User: The target is a bacterial HD domain-containing protein.

Target sequence: MTLERAIAIAAEAHAGQKDRAGAPYILHPIRLMIQMDSENAMMAAVLHDVVENSVWTLDDLRKEGFSNEVLNAVDSLTHRDKEGEDYWDYIQRTKSDPIAIKVKLADLEDNLNPDRLNEVTEKDEKRFDRYRKAQEMLL

Starting nanobody sequence: QVQLVESGGGLVQAGGSLRLSCAASGFTVSEIQMAWYRQAPGKEREWVAAISGLIGTTKYADSVKGRFTISRDNAKNTVYLQMNSLKPEDTAVYYCYVFNAGGYWGQGTQVTVSA

Backbone model:
């Protein structure tokens, strides 16, 4: 299974999606991917929100032929918010996978960049506080 | 400004059919993935069907495959769920969902299937 295929899946899954600043959402997983130091970590980073933010499932990714190392990292990085998973339980799960923790730290740093927002609201500040606490748990 | 308005729910006898509609505003339904979820009393919300934004590929949960069809009408900016061969187990509040930043739910429409 190739990095190019992982990028293609992410691009398809995130088509039309925008981040909180109105930019194409696909740019976020691409920025994370570029920061990783192995091909498996790059695949996990670019795919990290595919299951969470699209109709793709872990079983769909398994059928594509991604390694267990990549699949386990993506599983650890998938917050099951729609199913009611507690955010802190989710962060605790990411600590157990060495690829997931690297990707999640990069994810949190990217999400904490206020330069992508026109204005920082009170909701944004509360979200940033949660992200900073998550960083502390993972460092 | 994203808004999702579901309609078409109601009471139907087992074996019957219903068509649910999800009228969307604030985005274009052909550009982004959308899905139907449902929640029965006392159960967690579960995924039912989805349609990809770019290609229009459809996917279904095993429990509804062959009975339900998701489709869209791009001119009306609307997504549909055609539900055939309904069973009492399909009784739930049905929610339209769009995979936009943070996600957005409609208010839901009740479907009740009587024996």
């Amino acid at each position: 299974m190739t990095l190019e295929r992982a990028i293609a899946i992410a691009a398809e899954a995130h088509a039309g999606q925008k981040d909180r600043a109105g930019a194409p959402y696909i740019l976020h997983p691409i920025r994370l991917m570029i920061q990783m130091d192995s091909e498996n970590a790059m695949m996990a980073a670019v795919l990290h929100d595919v299951v969470e933010n699209s109709v793709w499932t872990l079983d769909d990714l398994r059928k594509e032929g991604f390694s267990n190392e990549v699949l386990n990292a993506v599983d650890s990085l998938t917050h099951r918010d729609k199913e009611g998973e507690d955010y802190w339980d989710y962060i605790q799960r990411t600590k157990s996978d060495p690829i997931a923790i690297k990707v999640k730290l990069a994810d949190l740093e990217d999400n904490l960049n206020p330069d992508r927002l026109n204005e920082v609201t009170e909701k944004d500040e509360k979200r940033f506080d949660r992200y900073r606490k998550a960083q502390e748990m993972l460092l | 400004q994203v808004q999702l308005v579901e309609s078409g729910g109601g009471l139907v006898q087992a074996g019957g059919s219903l068509r649910l509609s999800c009228a969307a505003s604030g985005f274009t339904v052909s550009e982004i993935q959308m899905a139907w979820y449902r929640q029965a009393p006392g159960k967690e919300r579960e995924w039912v069907a989805a349609i990809s934004g770019l290609i229009g590929t459809t996917k279904y949960a095993d429990s509804v495959k062959g009975r339900f069809t998701i489709s869209r009408d791009n001119a009306k900016n609307t997504v549909y769920l055609q539900m055939n061969s309904l069973k009492p187990e399909d009784t739930a509040v049905y929610y339209c969902y769009v995979f936009n930043a943070g996600g957005y739910w409609g208010q839901g429409t009740q479907v009740t299937v009587s024996a």

Every structure and effect discussed here comes from a prediction model, and real binding may differ.

Numbering sequentially along each chain, the binder's F99 in CDR3 lies against target N53, S54 and V55, with a backbone hydrogen bond to Q17. Is F99L likely to harm binding?

Advisor: Yes, it is likely harmful. The model no longer places the binder with confidence. Leucine is still hydrophobic, but may be a poor substitute for a broad, flat ring against this target loop.

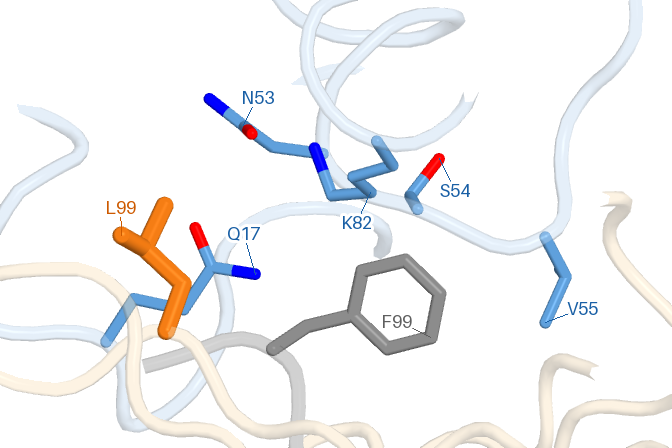
F99L near target Q17, N53, S54 and V55, with the old side chain gray, the new one orange and target residues blue. Dashes in these pictures mark polar contacts in a single prediction; a bond that most other predictions lack is treated as absent in the text.

User: Binder L54 in CDR2 touches target A15, and Y97 in CDR3 rests on target K82. Do L54I and Y97R together push affinity up or down?

Advisor: Down, the prediction says, and no reliable binding arrangement emerges. Arginine could be repelled by the positive K82, though the branching of isoleucine might also matter.

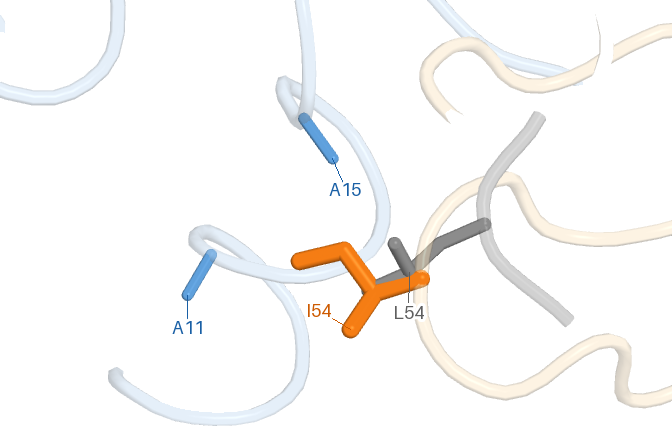
L54I beside target A11 and A15.

User: Back to binder F99, on the target's N53 to V55 stretch, and nearby A101, which only grazes target K18 and D19. Would F99P with A101G make binding worse or better?

Advisor: Worse, by prediction, with the binder's position left uncertain. Proline restricts the backbone and lacks an amide hydrogen, while glycine adds flexibility, so either could disturb CDR3.

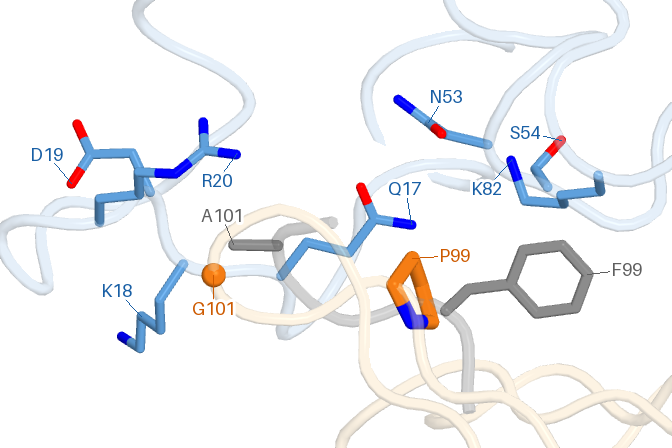
F99P and A101G near target Q17, K18, D19, N53 and S54.

User: The binder's N100 in CDR3 hydrogen-bonds to the backbone of target K18. How does N100L alter recognition?

Advisor: Recognition is predicted to worsen, and the complex cannot be modelled convincingly. A leucine side chain cannot form hydrogen bonds, and it apparently offers nothing here to make up for that.

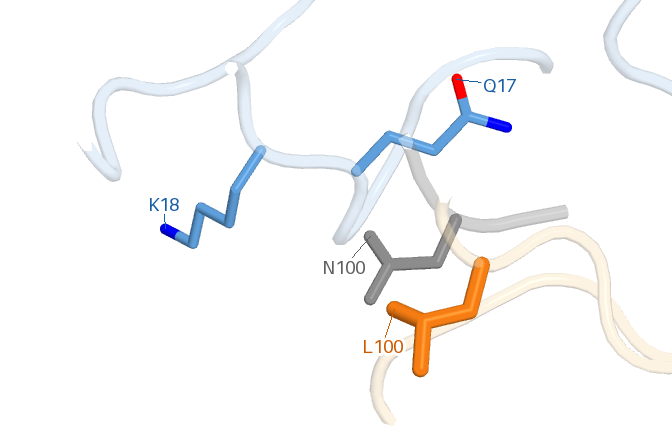
N100L beside target Q17 and K18.

User: Rate F99W, which enlarges the binder ring lying on target N53, S54 and V55: helps, hurts or neutral?

Advisor: About neutral in the model. W99 keeps contact with target N53 and lies against Q17 and Y25, giving up S54, V55 and the backbone bond to Q17. The site seems to accommodate a larger ring, with gains and losses roughly cancelling. The starting nanobody remains the best design so far.

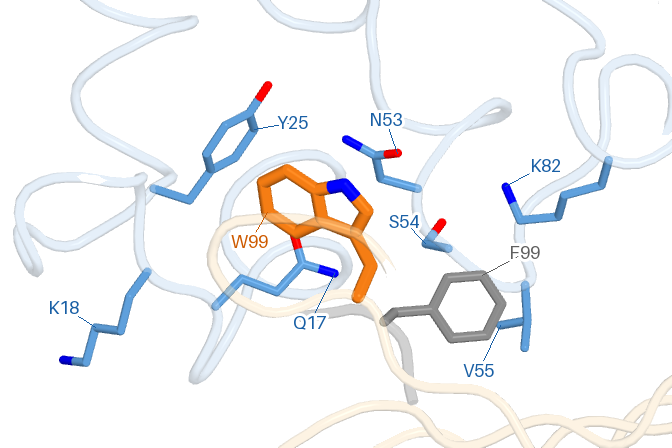
F99W among target Q17, Y25, N53, S54 and V55.

User: Binder K59 in CDR2 forms a salt bridge with target D60. Is K59T likely to be harmful when combined with F99I, at the ring beside target N53?

Advisor: Yes, the pair is expected to weaken binding, and it yields no dependable complex. Threonine cannot supply the charge that pairs with D60, and isoleucine removes the ring. Either loss could be responsible.

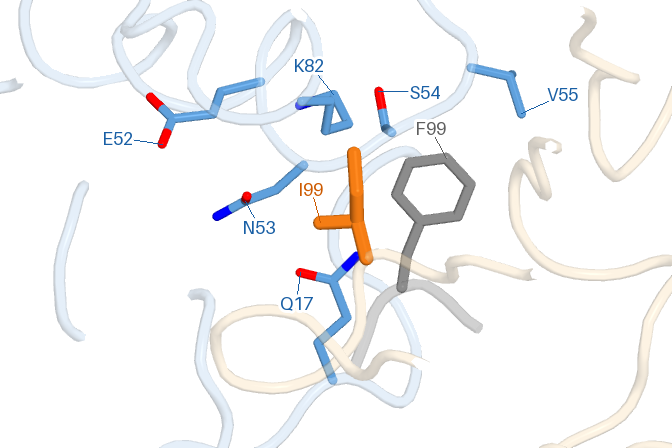
F99I near target Q17, N53, S54 and V55.

User: I'd welcome your opinion on L54P with F99V, changing the binder's contacts with target A15 and with N53 to V55. Does affinity go up or down?

Advisor: Predicted affinity goes down, and the model cannot settle on how the proteins meet. Proline may distort CDR2, and valine offers less surface than phenylalanine, but their effects cannot be separated.

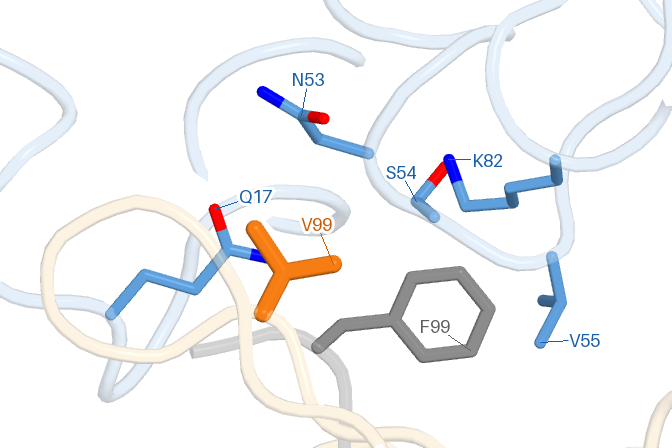
F99V beside target Q17, N53, S54 and V55.

User: Binder I32 in CDR1 sits against target G16 and Q17, while L54 meets neighbouring A15. Hypothetically, would I32V plus L54Y make a worse binder or a better one?

Advisor: A worse one, according to the model, which finds no convincing fit. Valine trims just one carbon, whereas tyrosine adds a bulky ring by A15. Crowding is plausible, though neither mutation is isolated.

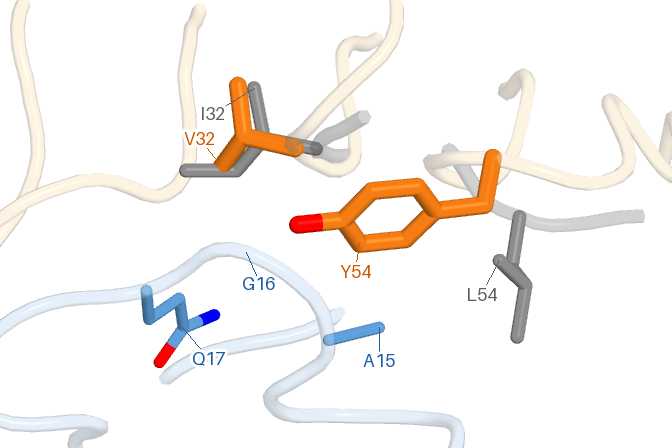
I32V and L54Y along target A15, G16 and Q17.

User: How does recognition change if I32V, by target G16 and Q17, is paired with Y97H, at the binder ring resting on target K82?

Advisor: It is expected to worsen, again without a trustworthy placement. Histidine is smaller and more polar than tyrosine and may cover the lysine's hydrocarbon chain less well. I32V could also contribute.

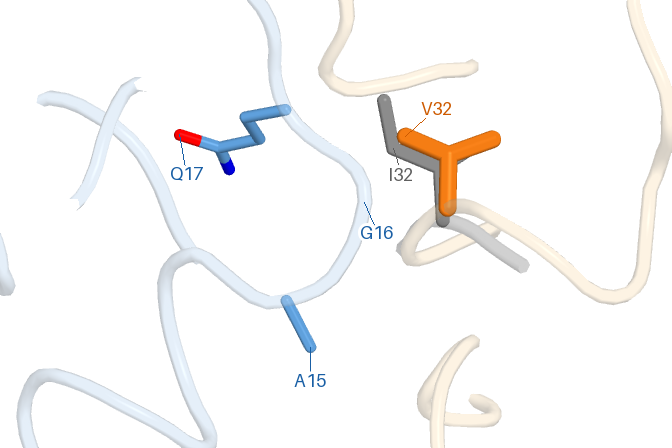
I32V next to target A15, G16 and Q17.

User: In the binder's CDR3, N100 bonds to the backbone of target K18, and G103 has no lasting contact with the target. Rate N100Y with G103K: helps, hurts or neutral?

Advisor: It helps in the prediction, and this becomes the best design so far. Y100 lies against target K18, and their backbones share a hydrogen bond. K103 forms salt bridges with target E52 and D81, also pressing against D81.

The surroundings shift too. Binder F99 now leans on target Q17 and Y25 as well as N53, leaving S54 and V55 and losing its backbone bond to Q17. Framework E44 meets target E83. A positive charge by an acidic patch and a ring along a lysine both make chemical sense, but neither can be credited alone.

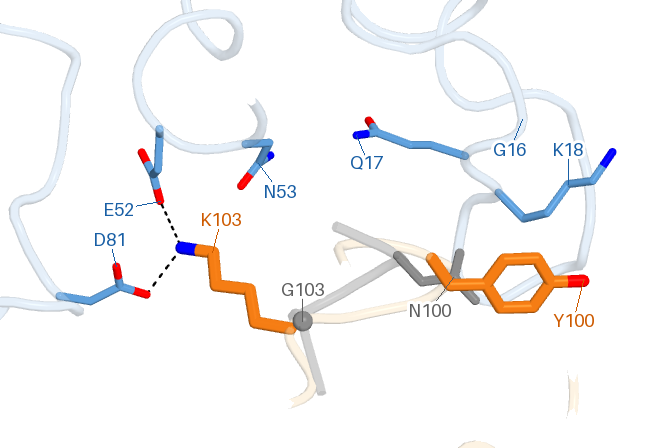
N100Y and G103K with target Q17, K18, E52 and D81.

User: With Y100 and K103 carried forward, binder F99 sits among target Q17, Y25 and N53. Is F99G likely to be harmful?

Advisor: Yes, the predicted loss is large, and the binder has no well-defined position. Removing the side chain probably leaves a gap between those target residues and may loosen CDR3.

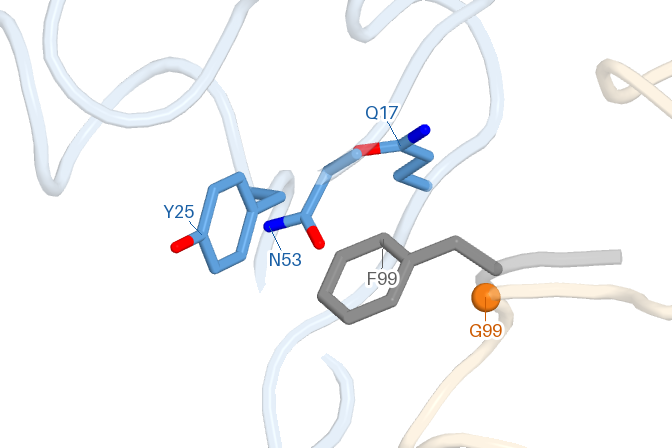
F99G amid target Q17, Y25 and N53.

User: Binder Y97 still rests on target K82. Does Y97W move affinity up or down from the best design so far?

Advisor: Up, as computed, so W97 is kept. It retains the K82 contact and also reaches target N53 and S54. The larger ring probably helps by spanning the helix bearing K82 and the adjacent loop. That also fits the poorer predictions for pairs containing arginine or histidine here.

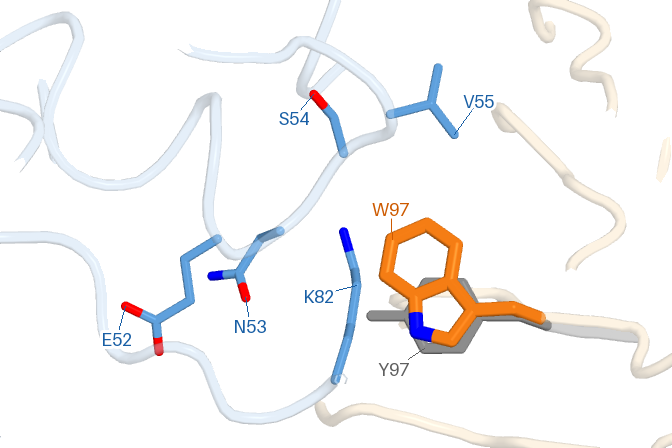
Y97W near target N53, S54 and K82.

User: On that design, binder I32 touches target G16 and Q17, and F99 touches Q17, Y25 and N53. Would I32L with F99L be worse or better?

Advisor: Much worse in the model, with no credible arrangement of the complex. F99L was already unfavorable alone in the starting nanobody, so it is a reasonable suspect. Reshaping position 32, which also borders Q17, may add to the loss.

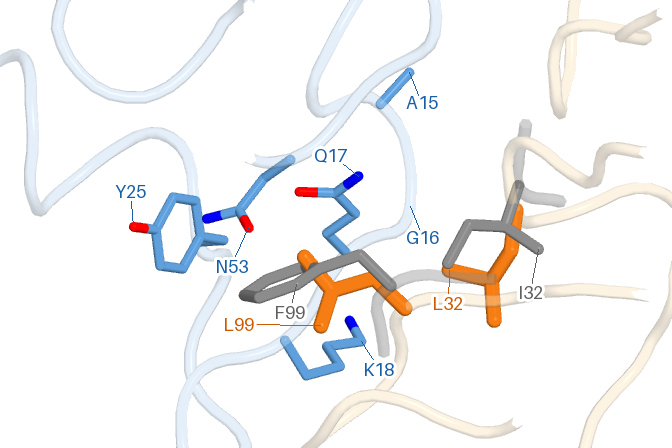
I32L and F99L around target G16, Q17, Y25 and N53.

User: The binder's small A50 in CDR2 touches target V55. How does A50W alter recognition?

Advisor: Predicted recognition worsens. W50 still touches V55, but binder Q33 stops packing against that valine and gains a hydrogen bond to the backbone of target A13. The large ring seems to displace its neighbour, suggesting limited room around V55.

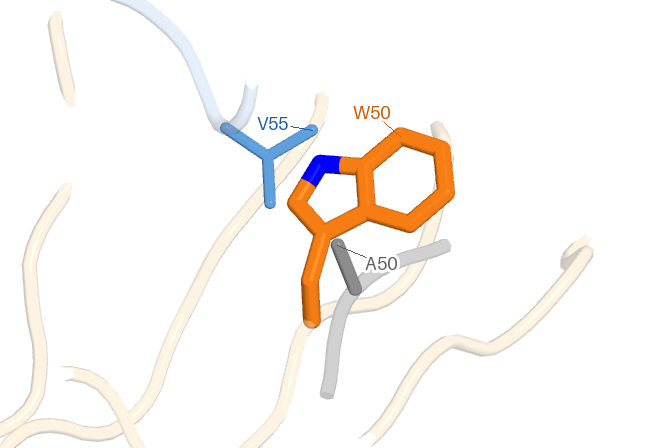
A50W beside target V55.

User: Rate I32T with F99V, at the binder residues facing target G16 and Q17, and Q17, Y25 and N53, respectively. Helps, hurts or neutral?

Advisor: Roughly neutral by prediction, so the best design so far keeps I32 and F99. T32 touches target G16 and hydrogen-bonds to the backbone of A15. V99 retains Q17 and N53 but misses Y25, and the salt bridge from binder K59 to target D60 disappears.

The new hydrogen bond may offset those losses. A ring at 99 therefore seems dispensable in this setting, although the contacts don't explain why the leucine pair fares so much worse.

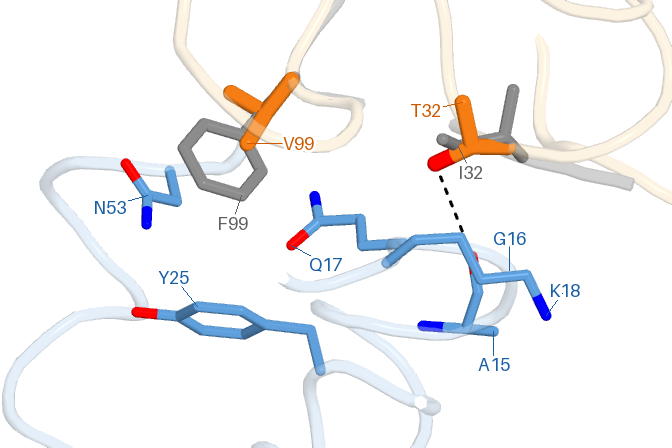
I32T and F99V near target A15, G16, Q17, Y25 and N53.

User: In CDR1, binder I32 lies on target G16 and Q17, while Q33 touches target V55 and hydrogen-bonds to its backbone. Is I32V with Q33E likely to be harmful?

Advisor: No, it is likely beneficial, and both mutations join the best design so far. V32 and E33 make the same contacts as their predecessors, so those do not explain the gain. A subtler fit or the added negative charge might. I32V also appeared in two unfavorable pairs, so its effect may depend on the accompanying residues.

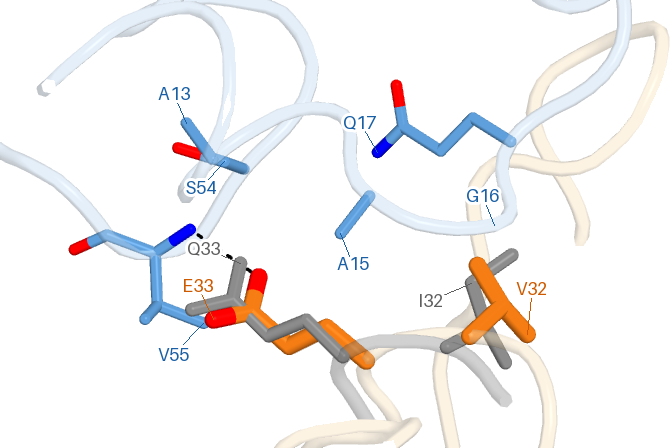
I32V and Q33E with target G16, Q17, S54 and V55.

User: Binder A50 touches target V55, and Y100 lies along target K18. In your opinion, do A50V and Y100N push affinity up or down?

Advisor: Sharply down, the model predicts. V50 still touches V55, and N100 regains its hydrogen bond to the K18 backbone in place of the tyrosine's packing. Losing the ring may be costly, and valine may crowd V55, as tryptophan seemed to. The blame cannot be divided.

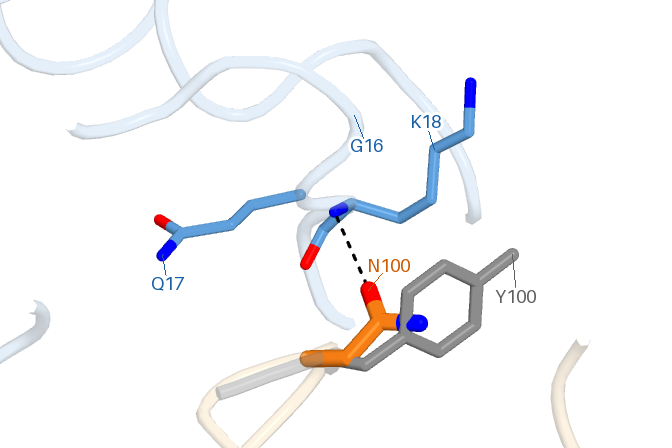
Y100N next to target G16, Q17 and K18.

User: Which design is best overall, and what does this target want from a binder?

Advisor: The best carries I32V, Q33E, Y97W, N100Y and G103K. It is predicted to bind far better than the starting nanobody, with moderate confidence in the modelled interface.

Final sequence: QVQLVESGGGLVQAGGSLRLSCAASGFTVSEVEMAWYRQAPGKEREWVAAISGLIGTTKYADSVKGRFTISRDNAKNTVYLQMNSLKPEDTAVYYCWVFYAGKYWGQGTQVTVSA

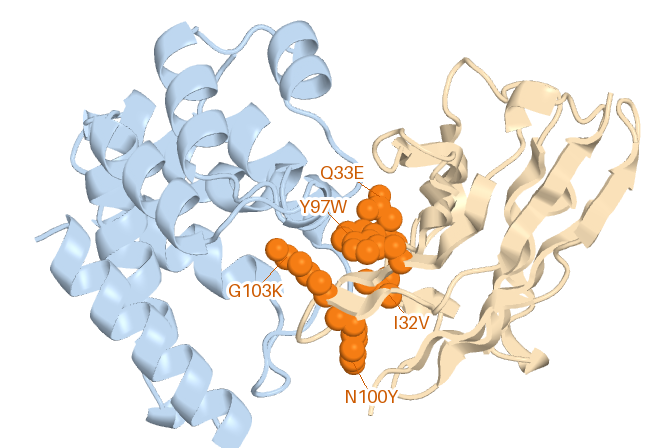
The final complex, with the target pale blue, the binder pale orange and side chains that differ from the start as orange spheres.

The predictions favor an aromatic CDR3 with a well-placed positive charge. Binder W97 spans target N53, S54 and K82, and is the only gain traced to a single mutation. F99 fits among target Q17, Y25 and N53. Tryptophan there is tolerated in the starting nanobody, and valine later on alongside T32. Binder Y100 covers target K18, A101 bonds to it backbone to backbone, and K103 pairs with the acidic E52 and D81.

Outside CDR3, the predictions favor compact side chains at binder 32, against target G16 and Q17, and at 50, against V55. Binder E33 hydrogen-bonds to the V55 backbone, and K59 supplies a positive partner for target D60. In the framework, W47 touches target V55, while Y37 and W105 flank K82. Binder E44 lies near the like-charged target E83, a possible weakness that remains untested.

The model disfavors glycine or leucine at binder 99, leucine at 100 and bulk at 50. Designs that replace L54, put proline at 99, put arginine or histidine at 97, or return Y100 to asparagine also have weaker predicted binding, though each includes a second mutation that may share the responsibility.